# Designing a minibinder against a Halomarina DUF7344 protein

The target is a DUF7344 domain-containing protein from Halomarina, and the sequence used here may be just one domain of it.

Target sequence: MAGTSMARASPETDRIYRLVADDERRTLLGVLADTDRVAVEDLRVAITDDDGDPQHADIRLHHVHLPKLEDADLVRRDDDAVGLTDRGHTVADRVDC

Starting binder, 81 residues: PLFLKFFGGNPYAIKSFLKHVENFKKQIDSFKNLEDIKKSIQKFIDENFDDDDEKWANRKKTYSELKIEEVEKEFLKRKSQ

In silico complex, binder last:
């Protein structure tokens, strides 16, 4: 090692890092780590601040968060509920949600 | 409709999308023209979506276009009443 080499994070590692850096996605992973199947309505409630707009939280859940978590194979959708995959449990444990 | 294919038949995503469209439709008469409606929708999209990479930027763009299309249809329909 000549001391000029810089290691770069893999695209997958960068993607996982960005996924778990979001406060709402961290909340979702924490809720899902406690229960195998959680209703999507309960997930929406979990990320809706007291003074937040529940419709906006609903849009973010269904159109931003769940698609990204599913694409990374961290969650699986089962009808009106969501659960963590094995990979999702590993990630959730390390984020200490 | 194109949004059905975009959401892969996910009924909860479709319901979420359509409920927000309906809320815009309820306010449609408070907008002076279609351009103001489009600006309001785009502001919402920019505030609630990110675009980490090309895939998610494309999804954000398509979602925005679908929502504008649904509201535009209603605006034109009311004009013809």
């Amino acid at each position: 090692m000549a001391g000029t080499s810089m290691a770069r994070a893999s695209p997958e590692t960068d993607r996982i890092y960005r996924l778990v850096a979001d406060d709402e996605r961290r909340t979702l992973l924490g809720v899902l780590a406690d229960t195998d199947r959680v209703a999507v309505e309960d997930l929406r409630v979990a990320i809706t601040d007291d003074d937040g707009d529940p419709q906006h939280a609903d849009i973010r859940l269904h159109h931003v968060h769940l698609p990204k978590l599913e694409d990374a194979d961290l969650v699986r959708r089962d009808d009106d509920a969501v659960g963590l995959t094995d990979r999702g449990h590993t990630v959730a444990d390390r984020v200490d949600c | 409709p194109l949004f059905l294919k975009f959401f892969g038949g996910n009924p909860y995503a479709i319901k979420s999308f359509l409920k927000h469209v309906e809320n815009f439709k309820k306010q449609i008469d408070s907008f002076k023209n279609l351009e103001d409606i489009k600006k309001s929708i785009q502001k919402f999209i920019d505030e609630n979506f990110d675009d980490d990479d090309e895939k998610w930027a494309n999804r954000k763009k398509t979602y925005s276009e679908l929502k504008i299309e649904e509201v535009e249809k209603e605006f034109l329909k009311r004009k013809s009443q």

The target's site is mostly helical. Between Gln55 and Asp71 it offers histidines (His56, His62, His63, His65), nonpolar residues (Ile59, Val64, Pro67) and charged ones (Asp58, Arg60, Lys68, Asp71). Helical Arg25, Asp22 in a loop and Arg77 on a strand complete it. All structures and outcomes here come from computation, not from laboratory measurement.

Each candidate is made from the best design so far and compared with it. Changes always refer to binder residues.

1. Does the binder attach better after changing Asn23 to His, Phe49 to Tyr and Trp56 to Met? Prediction: No, it attaches less well. In helix 2, Asn23 hydrogen-bonds to target Gln55, which the histidine only grazes. The loop's Tyr49 keeps the phenylalanine's packing on target Ile59, His63 and Val64 and adds a hydrogen bond to His63. In helix 4, Trp56 covers target Pro67, Lys68 and Asp71, while the slimmer methionine meets Val64 and Lys68. Binder Ser16 also loses its hold on target Asp58 and His62, though binder Arg59 gains a salt bridge to target Asp71. The losses may outweigh the gains, but no single change can be blamed. The starting design stays.

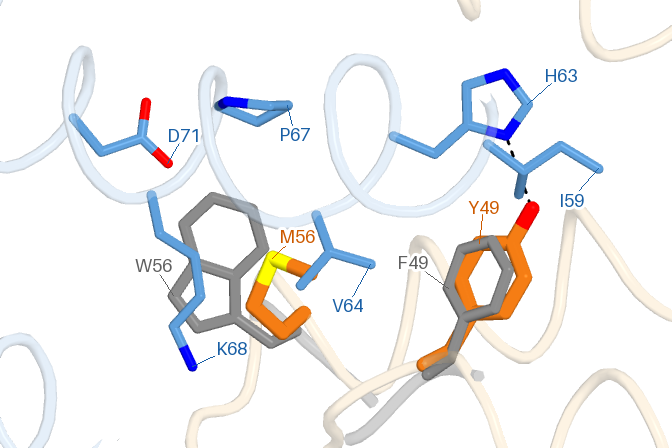
Phe49 to Tyr and Trp56 to Met, with old side chains in gray, new ones in orange, and target Ile59, His63, Val64, Pro67, Lys68 and Asp71 in blue. Throughout, dashed lines are the polar contacts of just the one model drawn; the description keeps to bonds found in a majority of the models.

2. Is a candidate with Phe49 to Lys, Asp50 to Phe and Arg59 to Trp expected to keep, gain or lose binding? Prediction: It is likely to lose a great deal. It cannot be placed reliably on the target, so only the old contacts can guide us. A charge replaces the ring lying on target Ile59, His63 and Val64, the loop gives up Asp50's salt bridge to target Lys68, and a bulky ring replaces helix 4's Arg59 against target Pro67. Any of these could contribute, and none is kept.

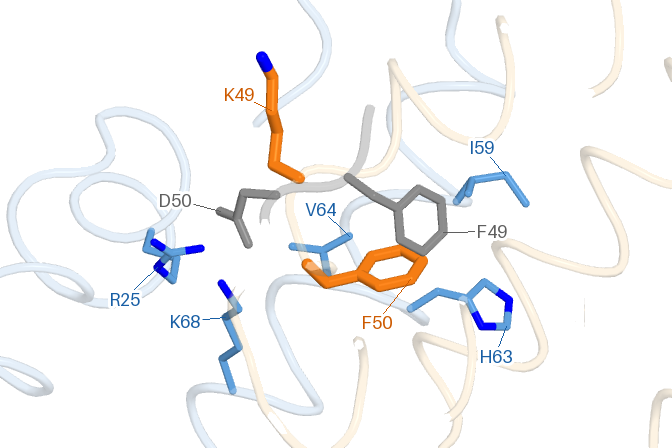
Phe49 to Lys and Asp50 to Phe, overlaid on the earlier design's pose, with target Arg25, Ile59, His63, Val64 and Lys68.

3. Does Tyr12 to Ser improve or worsen binding? Prediction: Neither; it looks neutral. This helix 2 residue trades packing against target Asp80 for a hydrogen bond to target His62. Binder Asn10 leaves target Arg77, and binder Ala13 loses its backbone hydrogen bond to target His63. The even result suggests that the large ring is dispensable. The starting design stays.

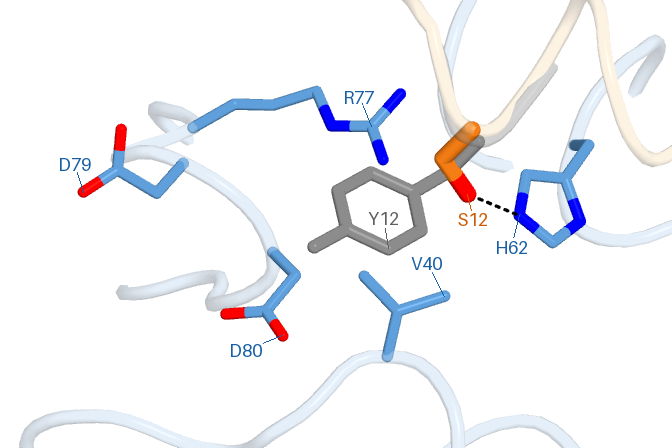
Tyr12 to Ser, with target His62, Arg77, Asp79 and Asp80.

4. What does Asp50 to Ala do to the strength of the complex? Prediction: Nothing notable. The loop aspartate forms a salt bridge with target Lys68, which alanine hardly reaches. Binder Asp52 also pairs with that lysine, which may be why the loss costs so little. The change is not carried forward.

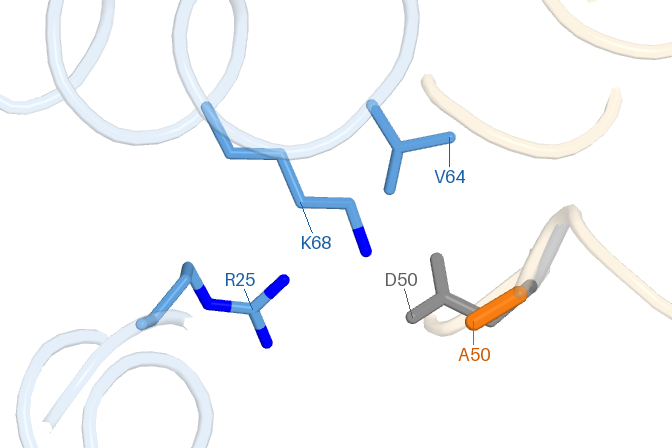
Asp50 to Ala, with target Arg25, Val64 and Lys68.

5. Up, down or flat: where does binding go with Phe49 to Tyr, Asp50 to Gly and Lys67 to Arg? Prediction: Sharply down. No dependable bound arrangement emerges. The changes add a hydroxyl at the nonpolar patch around target Ile59 and Val64, remove a salt bridge to target Lys68, and alter a helix 4 residue that only brushes Ile59. Since alanine is tolerated at binder position 50, the lost charge alone seems an insufficient reason. Glycine may loosen the loop, but its effect is not isolated. The starting design stays.

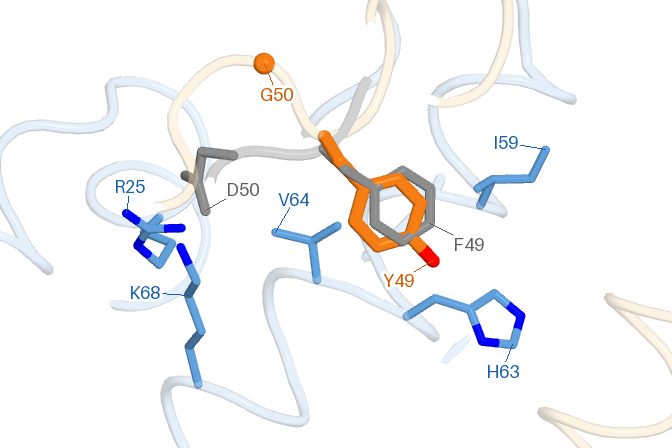
Phe49 to Tyr and Asp50 to Gly, with target Arg25, Ile59, His63, Val64 and Lys68.

6. How would you rate Tyr63 to Glu for binding? Prediction: Very harmful, most likely. The binder's helix 4 tyrosine rests on the target's His63, and with glutamate the binder finds no convincing fit. This change is made alone, so the loss belongs to it. Binder Phe7 and Phe49 lie against the same histidine, and a carboxylate probably suits this aromatic cluster poorly. Tyr63 stays.

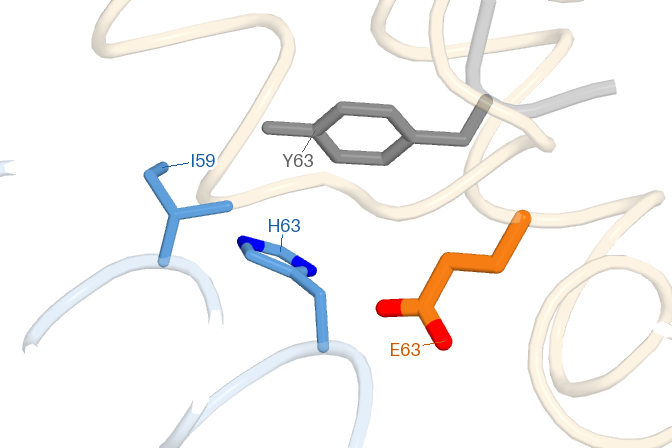
Tyr63 to Glu, overlaid on the earlier design's pose, with target Ile59 and His63.

7. Does the binder attach better with Phe7 to Leu, Asn48 to Val and Phe49 to His? Prediction: No, much less well. Its position on the target becomes uncertain. Phe7 in helix 1 and Phe49 in the loop both lie on target His63, and their replacements are smaller or more polar. Valine also cannot make the side-chain hydrogen bonds of helix 3's Asn48, which bonds to target Arg60. These effects cannot be separated, and the candidate is set aside.

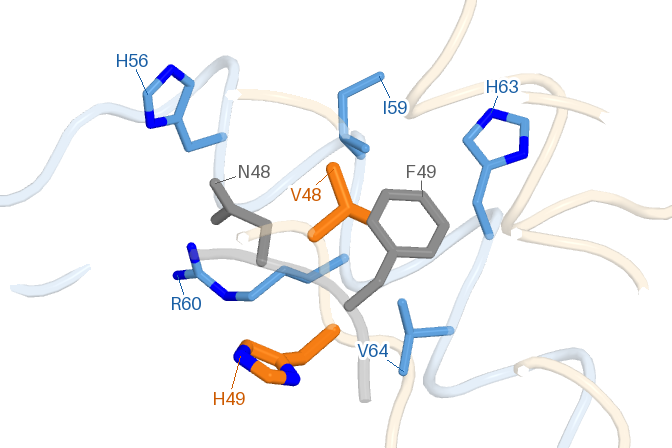
Asn48 to Val and Phe49 to His, overlaid on the earlier design's pose, with target His56, Ile59, Arg60, His63 and Val64.

8. Should Phe7 to Glu, Tyr12 to Ile and Ala13 to Ser keep, gain or lose binding? Prediction: A large loss is likely. No trustworthy complex is obtained. Beforehand, Phe7 packs on target His63, Tyr12 lies on target Asp80, and Ala13's backbone bonds to His63. Putting an acid in place of a ring beside that histidine echoes candidate 6, making Glu7 a plausible but unproven cause. The starting design stays.

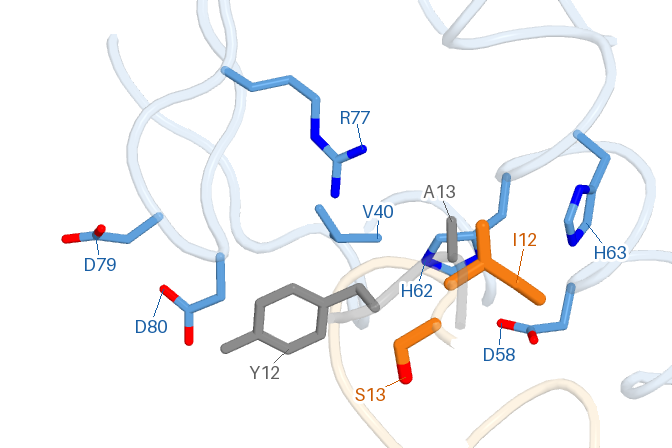
Tyr12 to Ile and Ala13 to Ser, with target Asp58, His62, His63, Arg77 and Asp80.

9. Does Phe44 to Leu improve or worsen binding? Prediction: It improves it. In helix 3, leucine packs against target His56 and Ile59 just as phenylalanine does. The differences lie elsewhere: binder His20 now packs on and hydrogen-bonds to target Asp58, and binder Asn48 meets target His56, although Ala13's backbone bond to target His63 goes. The smaller nonpolar side chain may let its neighbours settle closer. This candidate becomes the best design so far.

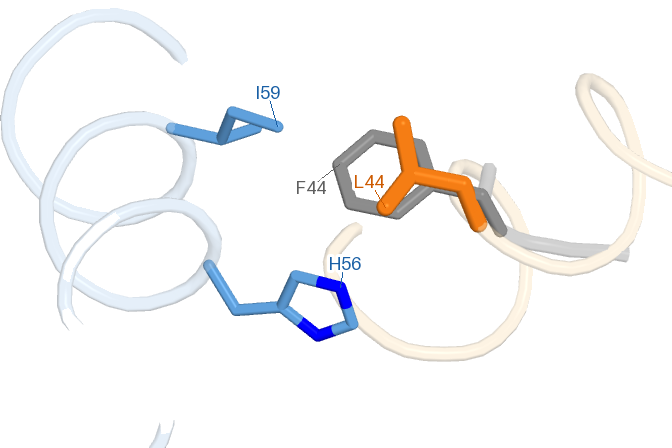
Phe44 to Leu, with target His56 and Ile59.

10. What do Ser16 to Asn, Asn23 to Glu and Arg59 to Tyr do to the complex? Prediction: They weaken it greatly. The binder has no reliable placement. Helix 2's small Ser16 hydrogen-bonds to target Asp58 and His63 while touching His62, a space that may be too tight for asparagine. Asn23's bond to target Gln55 and Arg59's packing on target Pro67 are also at stake, so the cause remains open. Candidate 9 stays.

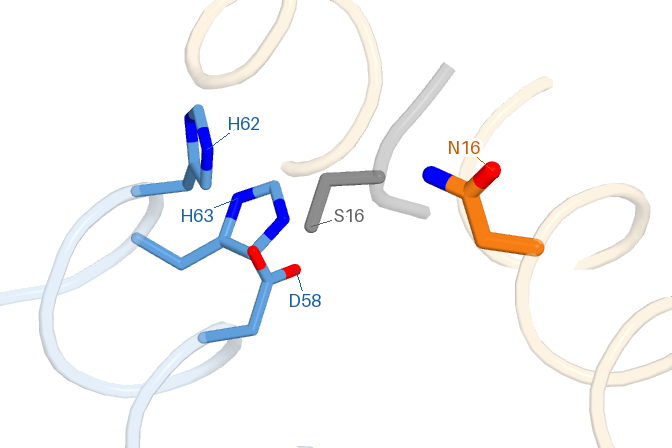
Ser16 to Asn, overlaid on the earlier design's pose, with target Asp58, His62 and His63.

11. Is binding up, down or flat with Lys67 to Leu? Prediction: Flat. The helix 4 lysine only skims target Ile59, and leucine makes no lasting contact. Binder His20 loses its packing on target Asp58 at no evident cost. Position 67 appears peripheral, and Lys67 is retained.

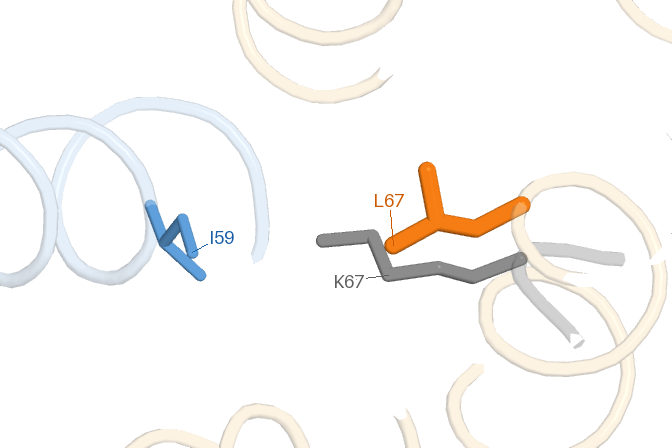
Lys67 to Leu, with target Ile59.

12. How would you rate Tyr12 to Gly, Ala13 to Met and Asp50 to Glu together? Prediction: Beneficial, most likely. Position 12 gives up packing on target Asp79 and Asp80 for a backbone hydrogen bond to target His62. Met13 packs on target His63, which alanine scarcely reaches. Asp50 by now pairs with target Arg25 and Lys68, despite the like charge of target Asp22 nearby. The longer Glu50 keeps that arrangement and adds packing on target Val64 and Lys68. A snugger fit may explain the gain, but credit belongs to the group. All three changes enter the best design so far.

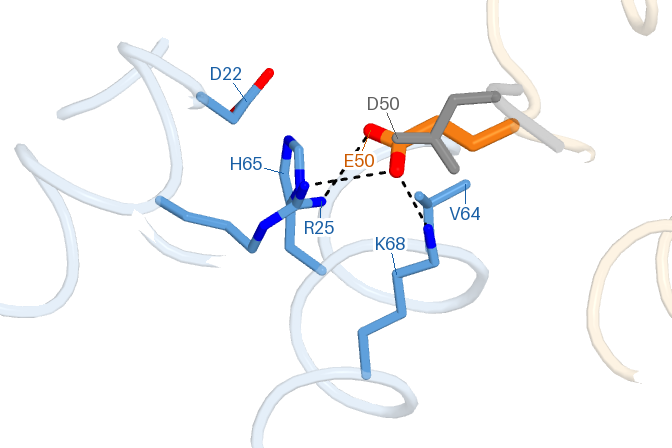
Asp50 to Glu, with target Asp22, Arg25, Val64, His65 and Lys68.

13. Does the binder attach better after Leu18 to Glu? Prediction: No, about as before. Neither side chain at this helix 2 position makes sustained contact with the target, which probably explains why a new charge matters so little. Candidate 12 stays.

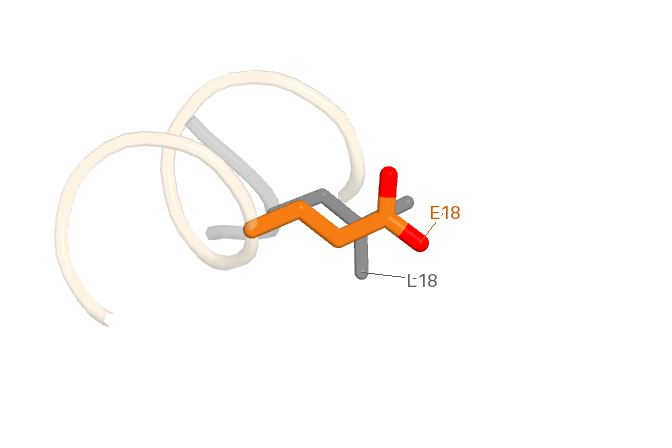
Leu18 to Glu, with no target residue near enough to be drawn.

14. Is the Glu50 to Arg candidate expected to keep, gain or lose binding? Prediction: It is likely to lose binding. The salt bridges to target Arg25 and Lys68 and the packing on target Val64 disappear, leaving only a glancing contact with Lys68. A new hydrogen bond from binder Asn48 to target His56 does not compensate. Since alanine is neutral in the starting design, the cost may come from losing glutamate's extra packing or from facing positive residues with a positive charge. Glu50 stays.

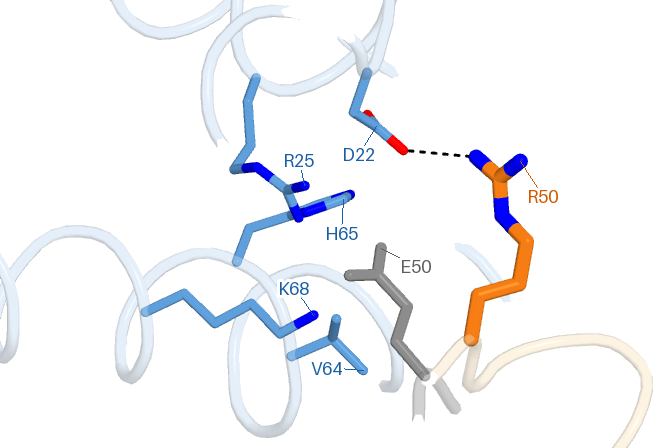
Glu50 to Arg, with target Asp22, Arg25, Val64, His65 and Lys68.

15. Does Phe17 to Leu improve or worsen binding? Prediction: It worsens it. Both helix 2 side chains make only faint contact with target His63, so direct contacts explain little. However, binder Met13 loses its packing on that histidine, even as binder Asn48 gains a hydrogen bond to target His56. The ring may support the residues that do touch the target. Phe17 stays.

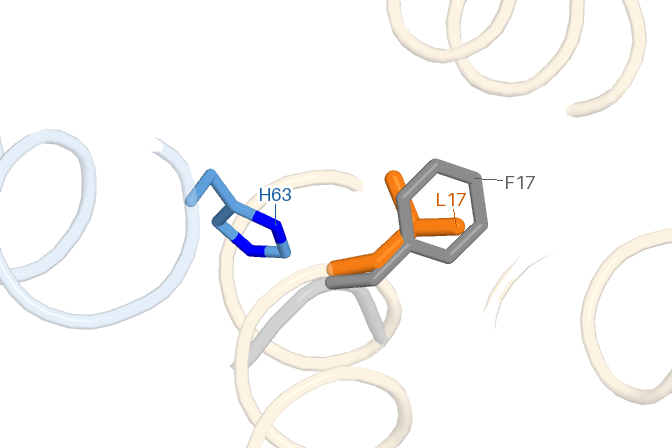
Phe17 to Leu, with target His63.

16. What do Met13 to Val, Asn23 to Tyr and Glu50 to Gly do to the complex? Prediction: They weaken it substantially. The shorter valine only brushes target His62, His63 and Arg77, and glycine abandons target Arg25, Val64 and Lys68. Tyr23 packs on target Gln55, which Asn23 now hardly meets, and binder Asn48 bonds to target His56. These gains seem too small to offset the losses, though individual shares are unknown. Candidate 12 stays.

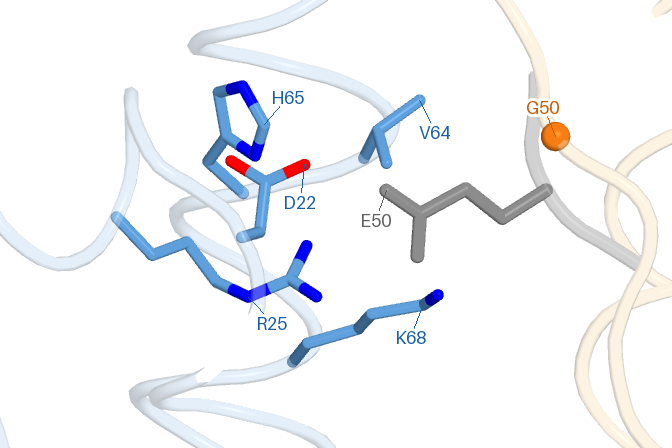
Glu50 to Gly, with target Asp22, Arg25, Val64, His65 and Lys68.

17. Up, down or flat: what follows from Gly12 to Tyr, Asn48 to Lys and Arg59 to Trp? Prediction: Far down. No credible bound structure results. Gly12's backbone bonds to target His62, Asn48 packs on target His56 and bonds to Arg60, and binder Arg59 lightly touches target His63 and Pro67. Tyr12 is accommodated in earlier designs, so repulsion between Lys48 and target Arg60, or crowding by tryptophan, seems more likely, though neither is tested alone. The changes are dropped.

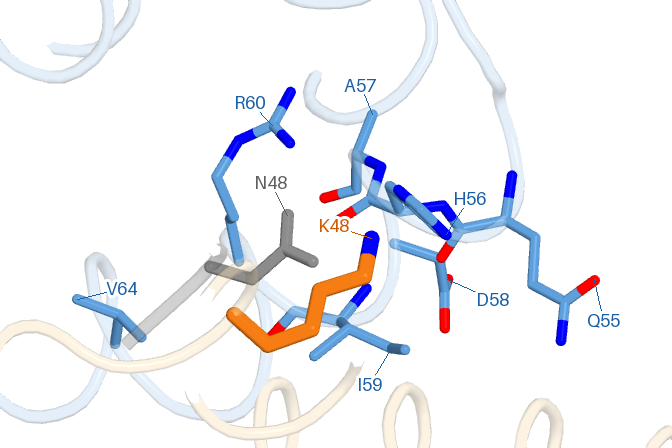
Asn48 to Lys, overlaid on the earlier design's pose, with target His56, Ile59, Arg60 and Val64.

The best design overall is candidate 12, carrying Tyr12 to Gly, Ala13 to Met, Phe44 to Leu and Asp50 to Glu. It is predicted to bind far better than the starting design, and its interface is modelled with confidence.

Final sequence: PLFLKFFGGNPGMIKSFLKHVENFKKQIDSFKNLEDIKKSIQKLIDENFEDDDEKWANRKKTYSELKIEEVEKEFLKRKSQ

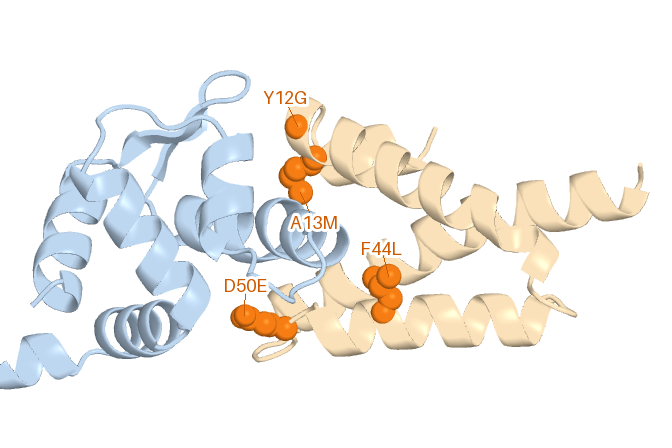
The whole final complex, with the target in pale blue, the binder in pale orange and side chains that differ from the start as orange spheres.

The predictions favor a binder that surrounds target His63 with aromatic and nonpolar side chains: Phe7, Met13, Phe49 and Tyr63, apparently supported by Phe17. Tyr63 and Phe17 have direct evidence from single changes, while the others are only changed in groups. Binder Phe49 also covers target Ile59 and Val64, and leucine is preferred to phenylalanine at binder position 44, against Ile59.

Around this centre, the favored design uses polar partners. Binder Gly12 offers its backbone to target His62; Ser16, Lys19 and His20 engage target Asp58; and Asn48 meets target Arg60. Binder Glu50 and Asp52 answer the target's positive Arg25 and Lys68 patch, while binder Lys55 pairs with target Asp71 and Trp56 covers target Pro67.

The predictions argue against glutamate at binder position 63, arginine at 50 and leucine at 17. With less certainty, they discourage glycine at 50 and charged or polar replacements for Phe7 and Phe49. Binder positions 18 and 67 appear tolerant of the changes tried.